# Designing a minibinder for a RelE/ParE family toxin

A binder for this site on a bacterial type II toxin-antitoxin system RelE/ParE family toxin has to cover nonpolar side chains while accommodating the arginines and lysines around them. Covering a nonpolar surface releases water, but burying a charge without a partner is costly. All structures and binding effects described here are computed predictions, not measurements.

Target sequence: MTFRVLFTKKAREMLRSISDRRIRAQIIQRVEKLAEEPEKQGKPLGSELAGYRSIRAVGQRYRIIYRVDRDEVQVLIIAVGIRRDRHRRDVYRLAQRLIQMGLLPPQNGGGQL

Starting binder, 89 residues: NNLSPEERRARMKLKHKLKPLVREFLLRRGAPGGPEGIIAALADYQEFLEELTKFANGKITPVELVAFMADDLGISLEEIEALFRAAKQ

In silico complex, binder last:
Amino acid sequence: MTFRVLFTKKAREMLRSISDRRIRAQIIQRVEKLAEEPEKQGKPLGSELAGYRSIRAVGQRYRIIYRVDRDEVQVLIIAVGIRRDRHRRDVYRLAQRLIQMGLLPPQNGGGQL
Amino acid sequence: NNLSPEERRARMKLKHKLKPLVREFLLRRGAPGGPEGIIAALADYQEFLEELTKFANGKITPVELVAFMADDLGISLEEIEALFRAAKQ
């Protein structure tokens, strides 16, 4: 059974906001695979998002939220999570500053004395 | 799990303080996107809770938690610092 894959207006806007066209193409390619067995892909979301599912695209950097309508034989793409920039050096320095300020518990040798 | 009981308590205290602050931040960020933006924000929050729980249980380091907030959730470094400061109050 092949499902129609549709985007909400907002999900299309979210996708278009990704300036890198290769990334957009990779997201679209991943989304198109949801036409086949969409309920066997991704993971179900719980709690406040019961009834929605999510997949990852472009490695682990983008998240796509969708729902499956078996009666209409369609997958509706609700949202596309936008990849975040990596700032490894700045992240490390922030974490150390937060530790020094007592705002973040430090890493230690675990249970060693 | 390599955490002493005291270290676990400190991480759990931070978890309880930080949870509602990050939830509110993500929802506020998502609200301009309407219902879809709110759904995305709640999905981000659920991933944050999973990662924060791993941190509280000693499964990830402090640097890895901050990296998740910055890289995976796209929270600016200034906003991350503000969230931690608010959680300490």
């Amino acid at each position: 059974m092949t499902f129609r894959v549709l985007f909400t207006k907002k999900a299309r806007e979210m996708l278009r906001s990704i300036s890198d066209r290769r990334i957009r193409a990779q997201i679209i390619q991943r989304v198109e695979k949801l036409a086949e067995e969409p309920e066997k892909q991704g993971k179900p979301l719980g709690s406040e998002l019961a009834g929605y599912r999510s997949i990852r695209a472009v490695g682990q950097r983008y998240r796509i939220i969708y729902r499956v309508d078996r009666d209409e034989v369609q997958v509706l793409i609700i949202a596309v999570g936008i990849r975040r920039d990596r700032h490894r050096r700045d992240v490390y320095r922030l974490a150390q500053r937060l530790i020094q300020m007592g705002l973040l518990p430090p890493q230690n040798g675990g249970g060693q004395l | 799990n390599n955490l002493s009981p005291e270290e676990r308590r400190a991480r759990m205290k931070l978890k309880h303080k930080l949870k509602p602050l990050v939830r509110e931040f993500l929802l506020r960020r998502g609200a301009p996107g309407g219902p879809e933006g709110i759904i995305a924000a709640l999905a981000d929050y659920q991933e944050f809770l999973e990662e924060l729980t791993k941190f509280a249980n000693g499964k990830i380091t402090p640097v890895e938690l901050v990296a998740f907030m910055a890289d995976d959730l796209g929270i600016s470094l200034e906003e991350i610092e503000a969230l931690f400061r608010a959680a300490k109050q």

Binder helix 2 lies across the target's strands and adjoining loops, while helices 1, 3 and 4 meet its C-terminal helix and tail. Each variant is built on and compared with the reference, the best design so far. Edits are always in the binder.

1. Against the target, I39L/A43R/F84M makes for a far worse predicted binder, with no reliable pose. In the reference, I39 rests on target L49, Y52, I65 and I78, A43 on target I65, and F84 on target L98, L103 and L104. The edits disturb both nonpolar patches at once, so none can be blamed individually.

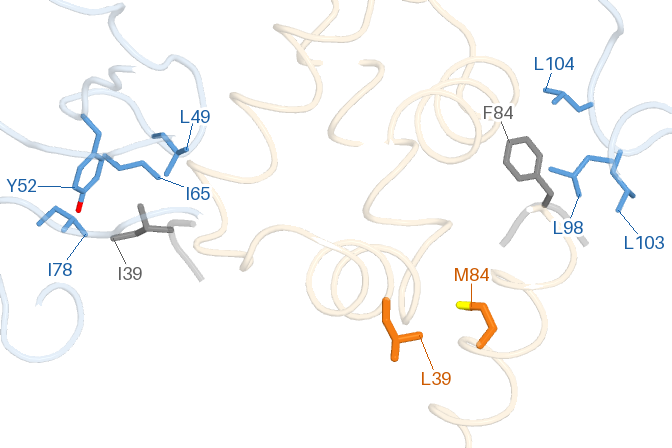
I39L and F84M, laid onto the reference pose, near target Y52, I78, L98 and L104, with old side chains gray, new ones orange and target residues blue. Throughout, dashed lines are the polar contacts of just the one model drawn; a bond that most other predictions lack is treated as absent in the text.

2. In predicted binding, G37D/I75L is superior to the reference and replaces it. G37 in helix 2 only grazes target M14, whereas D37 lies against target K10 and forms a salt bridge. Loop residue 75 gains a backbone hydrogen bond to target R86, which binder D71 stops leaning on. The charge pair is a plausible benefit, but either edit could be responsible.

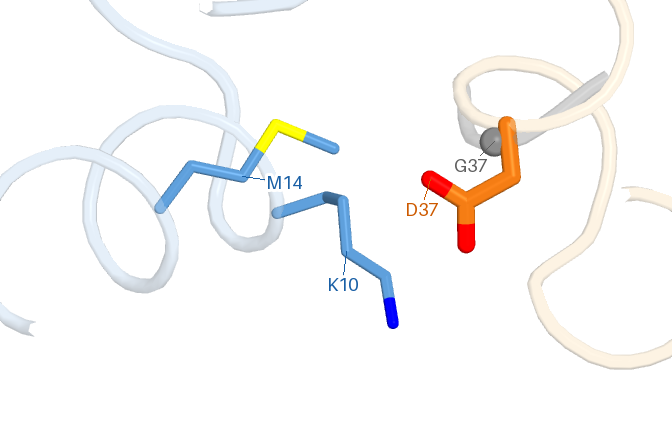
G37D beside target K10 and M14.

3. The predicted binding outlook for E36F/R85V is negative. E36 in helix 2 touches target T8, K10 and I78, and phenylalanine keeps T8 and I78 but loses K10. Position 85 in helix 4 is marginal to the interface with either side chain. Removing an acid beside the lysine may be the cost, though the edits are not separated.

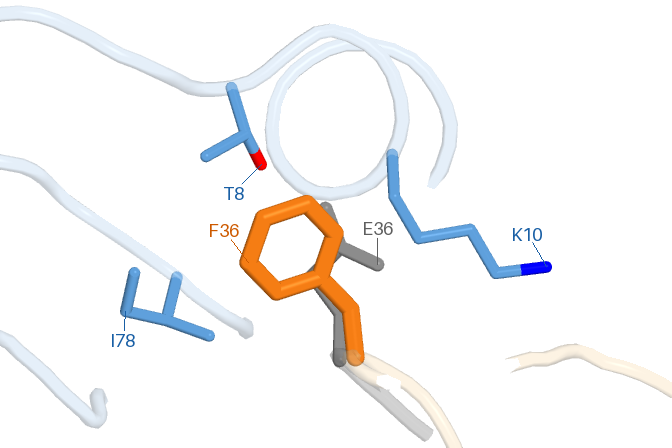
E36F among target T8, K10 and I78.

4. I39N makes for a far worse binder in the prediction, which finds no dependable pose. Isoleucine here sits among target L49, Y52, I65 and I78. Asparagine is smaller and polar, so it probably leaves this patch poorly filled and its own amide short of hydrogen-bond partners.

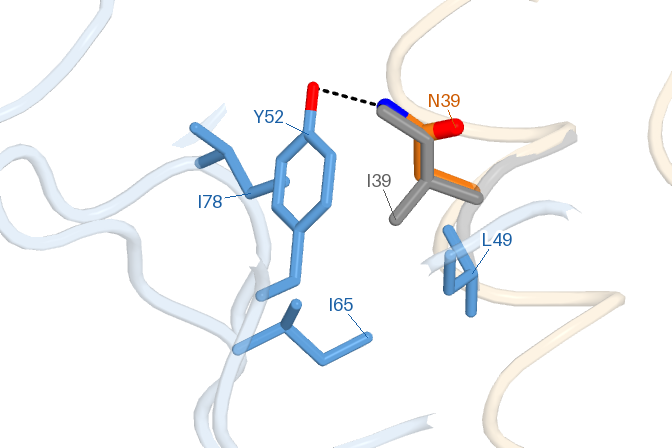
I39N among target L49, Y52, I65 and I78.

5. D71P/L77I is predicted to bind less well than the reference. D71 in helix 3 pairs with target R83, contacts R84 and hydrogen-bonds to the R86 backbone, though it sits near the like charge of target D85. Proline retains only the backbone bond to R84 and may strain the helix. In helix 4, I77 keeps target L94 but loses D90. Binder R11, E36 and E81 also shed contacts, so the cost is hard to place.

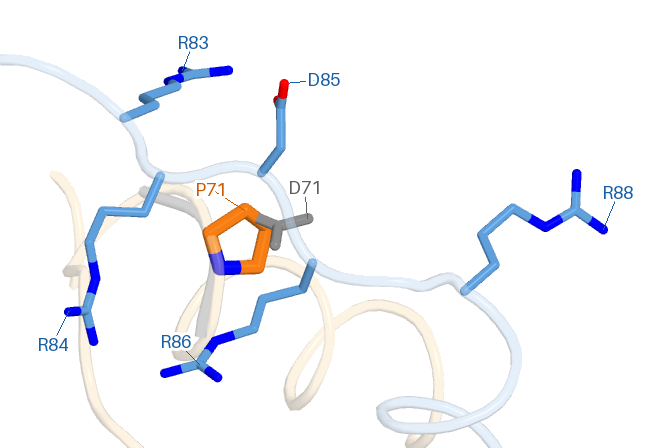
D71P beside the target stretch R83 to R86 and R88.

6. For Q46E the computed binding outlook is positive, and it becomes the reference. Glutamate keeps this helix 2 position's hydrogen bond to the backbone of target G46 and adds contact with target L45. Binder E50 gains a salt bridge with target K43, while binder E36 leaves target T8. An acid of similar shape may seat the helix better along this loop, although E46 forms no salt bridge itself.

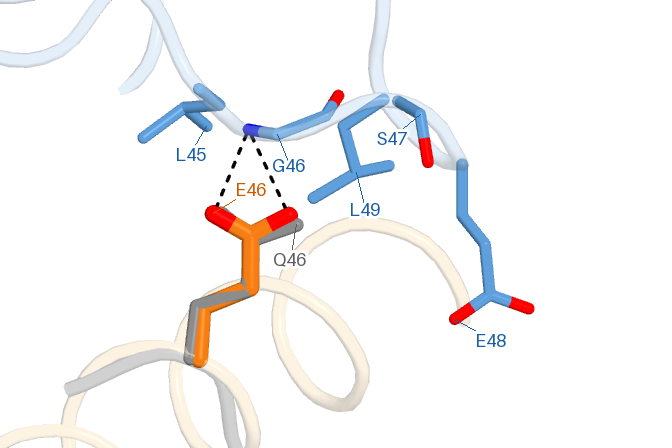
Q46E along the target loop from L45 to L49.

7. A67W yields a far worse predicted binder. A67 in helix 3 only brushes target V91, while tryptophan lies against both V91 and R88. However, binder D71 loses its contact with the target R84 side chain and its bond to the R86 backbone, and binder R29 comes close to the like-charged R84. The ring seems to gain surface at its neighbors' expense.

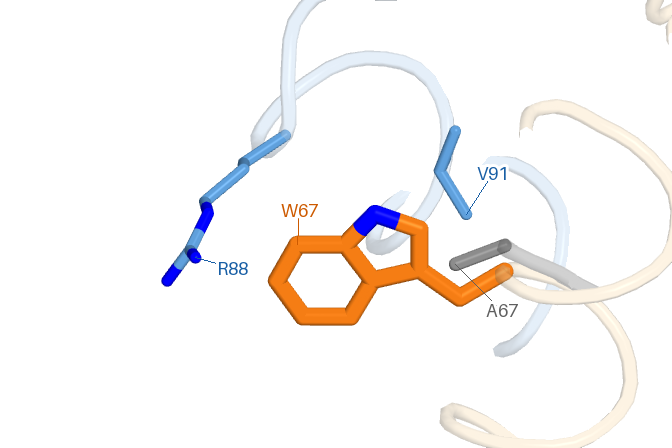
A67W next to target R88 and V91.

8. In modelled binding, A43K is far inferior to the reference, and no credible pose emerges. A43 in helix 2 sits against target I65, with target R63 nearby. Lysine probably brings too much length and an unwelcome positive charge, which would also fit the arginine in variant 1.

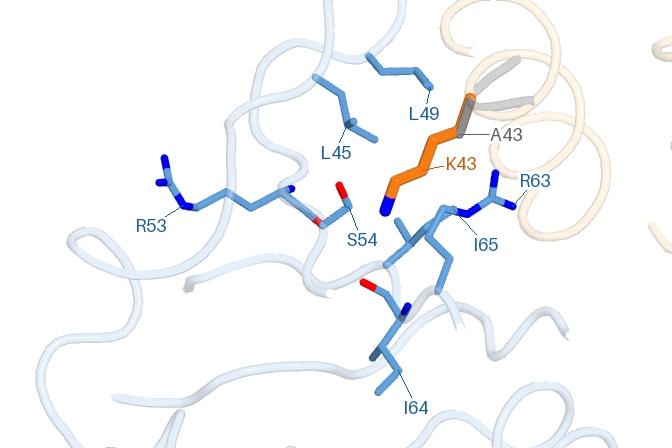
A43K, laid onto the reference pose, near target L45, L49, R63 and I65.

9. The predicted outlook for F55M/G74L is strongly negative, and the complex cannot be placed with confidence. F55 in helix 2 rests on target L104 and P105, and loop residue G74 skims target R86. Losing the flat ring could loosen the hold on the tail, or leucine could hinder a turn that glycine permits.

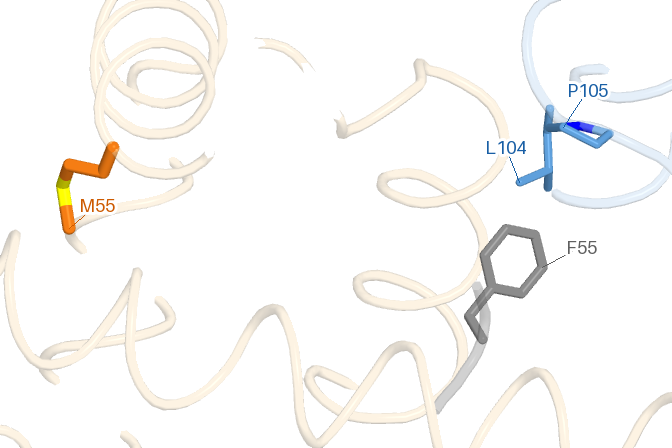
F55M, laid onto the reference pose, beside target L104 and P105.

10. K17R/L42K leaves predicted binding about unchanged, so the reference stays. Position 17 in helix 1 has no lasting target contact with either residue. In helix 2, K42 keeps leucine's contacts with target E48 and L49 and adds a salt bridge to E48, while the backbone of binder G33 bonds to target K10. The new charge pair may only repay the cost of shedding water.

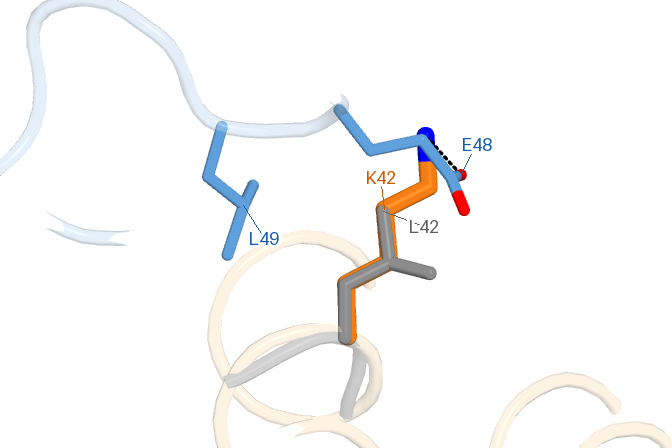
L42K against target E48 and L49.

11. E46Q/F55Q is predicted to be far inferior to the reference. Q46 keeps the bond to target G46 but gives up L45, undoing variant 6. Q55 loses target L104 and P105, and binder A10, D71 and L75 lose contacts too. The reversal likely explains part of the drop, and replacing a ring with an amide beside the nonpolar tail may add to it.

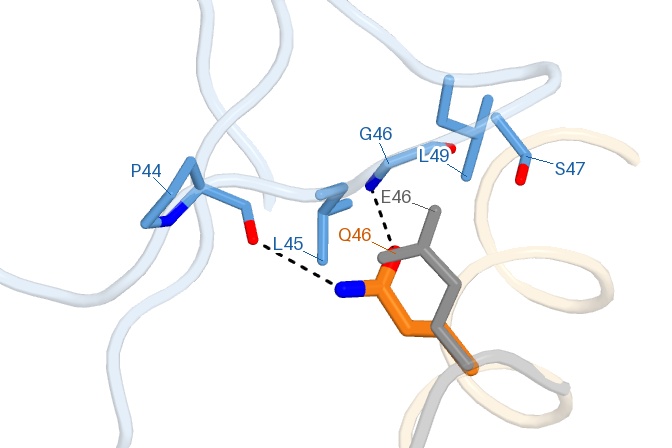
E46Q along target P44, L45, G46, S47 and L49.

12. R23M has a negative predicted binding outlook. R23 in helix 1 forms a salt bridge with target E48, which the uncharged methionine hardly reaches. Binder L42 loses E48 as well, suggesting that the arginine helps hold this acidic loop against the binder.

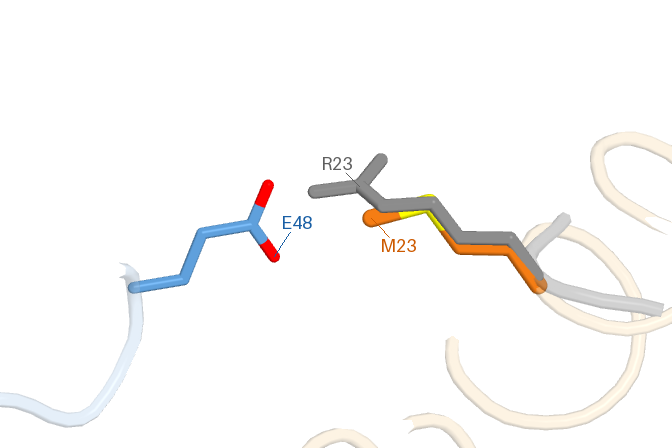
R23M opposite target E48.

13. A67W/D71A makes for a better predicted binder and becomes the reference. W67 now lies against target R86 as well as R88 and V91. A71 keeps the backbone bond to target R84, gives up aspartate's other contacts and removes the repulsion with target D85. The same tryptophan fares badly in variant 7, so its effect appears to depend on position 71, where alanine may let the target loop settle against the ring. D71A is not tested alone.

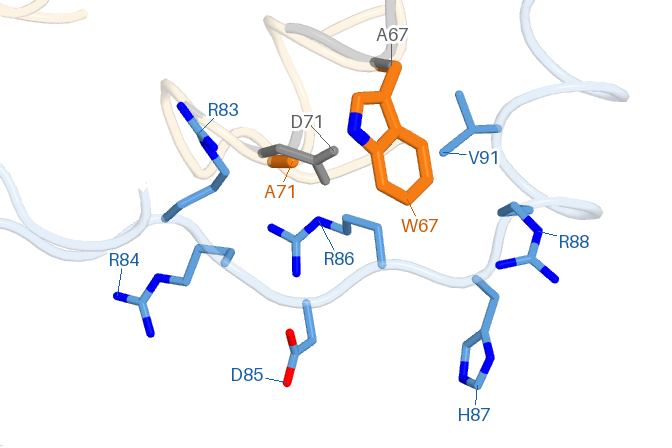
A67W and D71A beside the target stretch R83 to R88 and V91.

14. A71W falls far below the reference in predicted binding. W71 keeps the backbone bond to target R84 and contacts R86, but binder W67 and A70 lose their hold on that arginine. Binder F55 also loses target P105, while binder E7 gains a hydrogen bond to target N108. The second ring seems to compete with the first for R86.

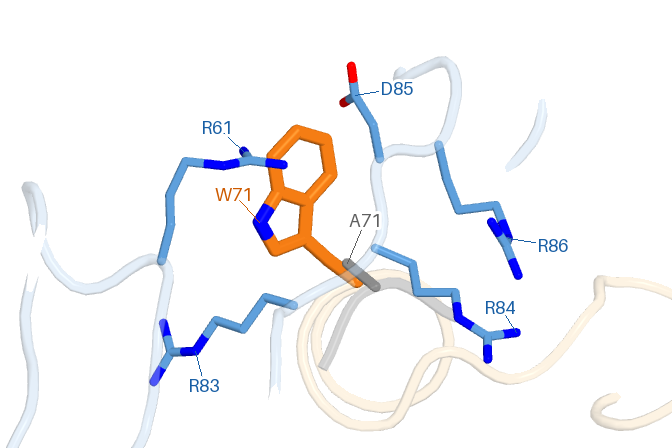
A71W near target R61 and the stretch R83 to R86.

15. The computed outlook for E36P/A71P/E81Q is strongly negative, with no trustworthy pose. In the reference, E36 touches target K10 and I78, A71 bonds to the target R84 backbone, and E81 in helix 4 pairs with target R97 and rests on L98. Proline cannot donate a backbone hydrogen bond and may distort either helix, while glutamine removes the charge facing R97. Any of these could contribute.

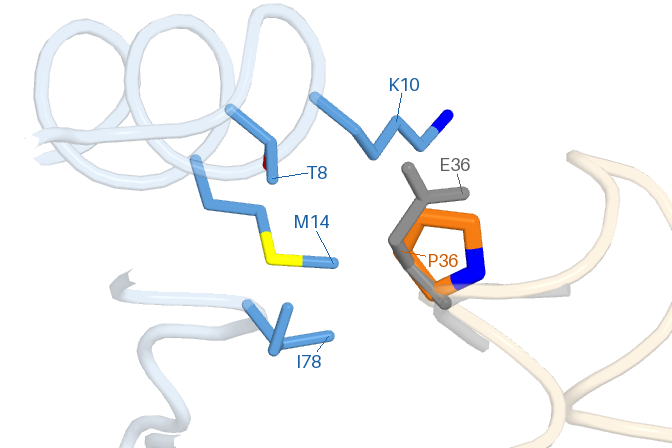
E36P near target T8, K10, M14 and I78.

16. R11V/K19R/A43V gives a better predicted binder and is carried forward. V43 extends alanine's contact with target I65 to L45 and R63, while binder I39 cedes L49 and I65. In helix 1, V11 keeps target P105 but drops the bond to the P106 backbone, and position 19 stays clear of the target. A compact, uncharged valine plausibly fits where lysine does not, though its share of the gain is not isolated.

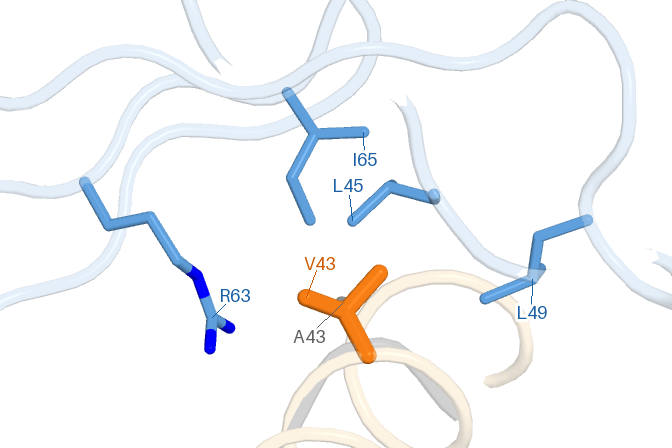
A43V among target L45, L49, R63 and I65.

Variant 16 is the best design overall, carrying R11V/K19R/G37D/A43V/Q46E/A67W/D71A/I75L. It is predicted to bind far better than the start, and its interface is modelled with confidence.

Final binder: NNLSPEERRAVMKLKHKLRPLVREFLLRRGAPGGPEDIIAALVDYEEFLEELTKFANGKITPVELVWFMAADLGLSLEEIEALFRAAKQ

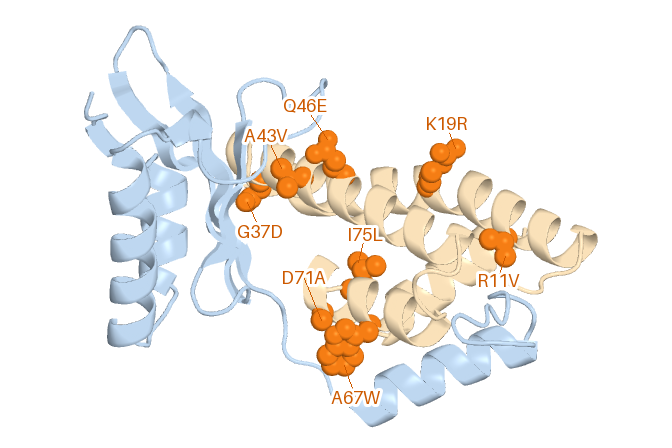
The final complex, with the target pale blue, the binder pale orange and side chains that differ from the start as orange spheres.

The predictions favor nonpolar side chains on two target patches. Over the strands, binder I39 covers target Y52 and I78, and a compact residue such as V43 meets target L45 and I65. On the target's C-terminal helix and tail, the final design uses binder F55, P62, V63, V66, L77, I80 and F84, although none of these is tested singly.

Around the patches, the favored design matches charges. Binder D37 faces target K10, D44 and E47 face target R63, E50 faces target K43, and E81 faces target R97, while binder R23 pairs with target E48. Glutamate is preferred to glutamine at binder position 46, and tryptophan at 67 is favored only alongside the small A71.

The predictions argue against a polar residue at binder position 39, a long cation at 43, a bulky ring at 71 and loss of the charge at 23. Variants that replace F55 or put proline into these helices also fare poorly, though always in company with other edits.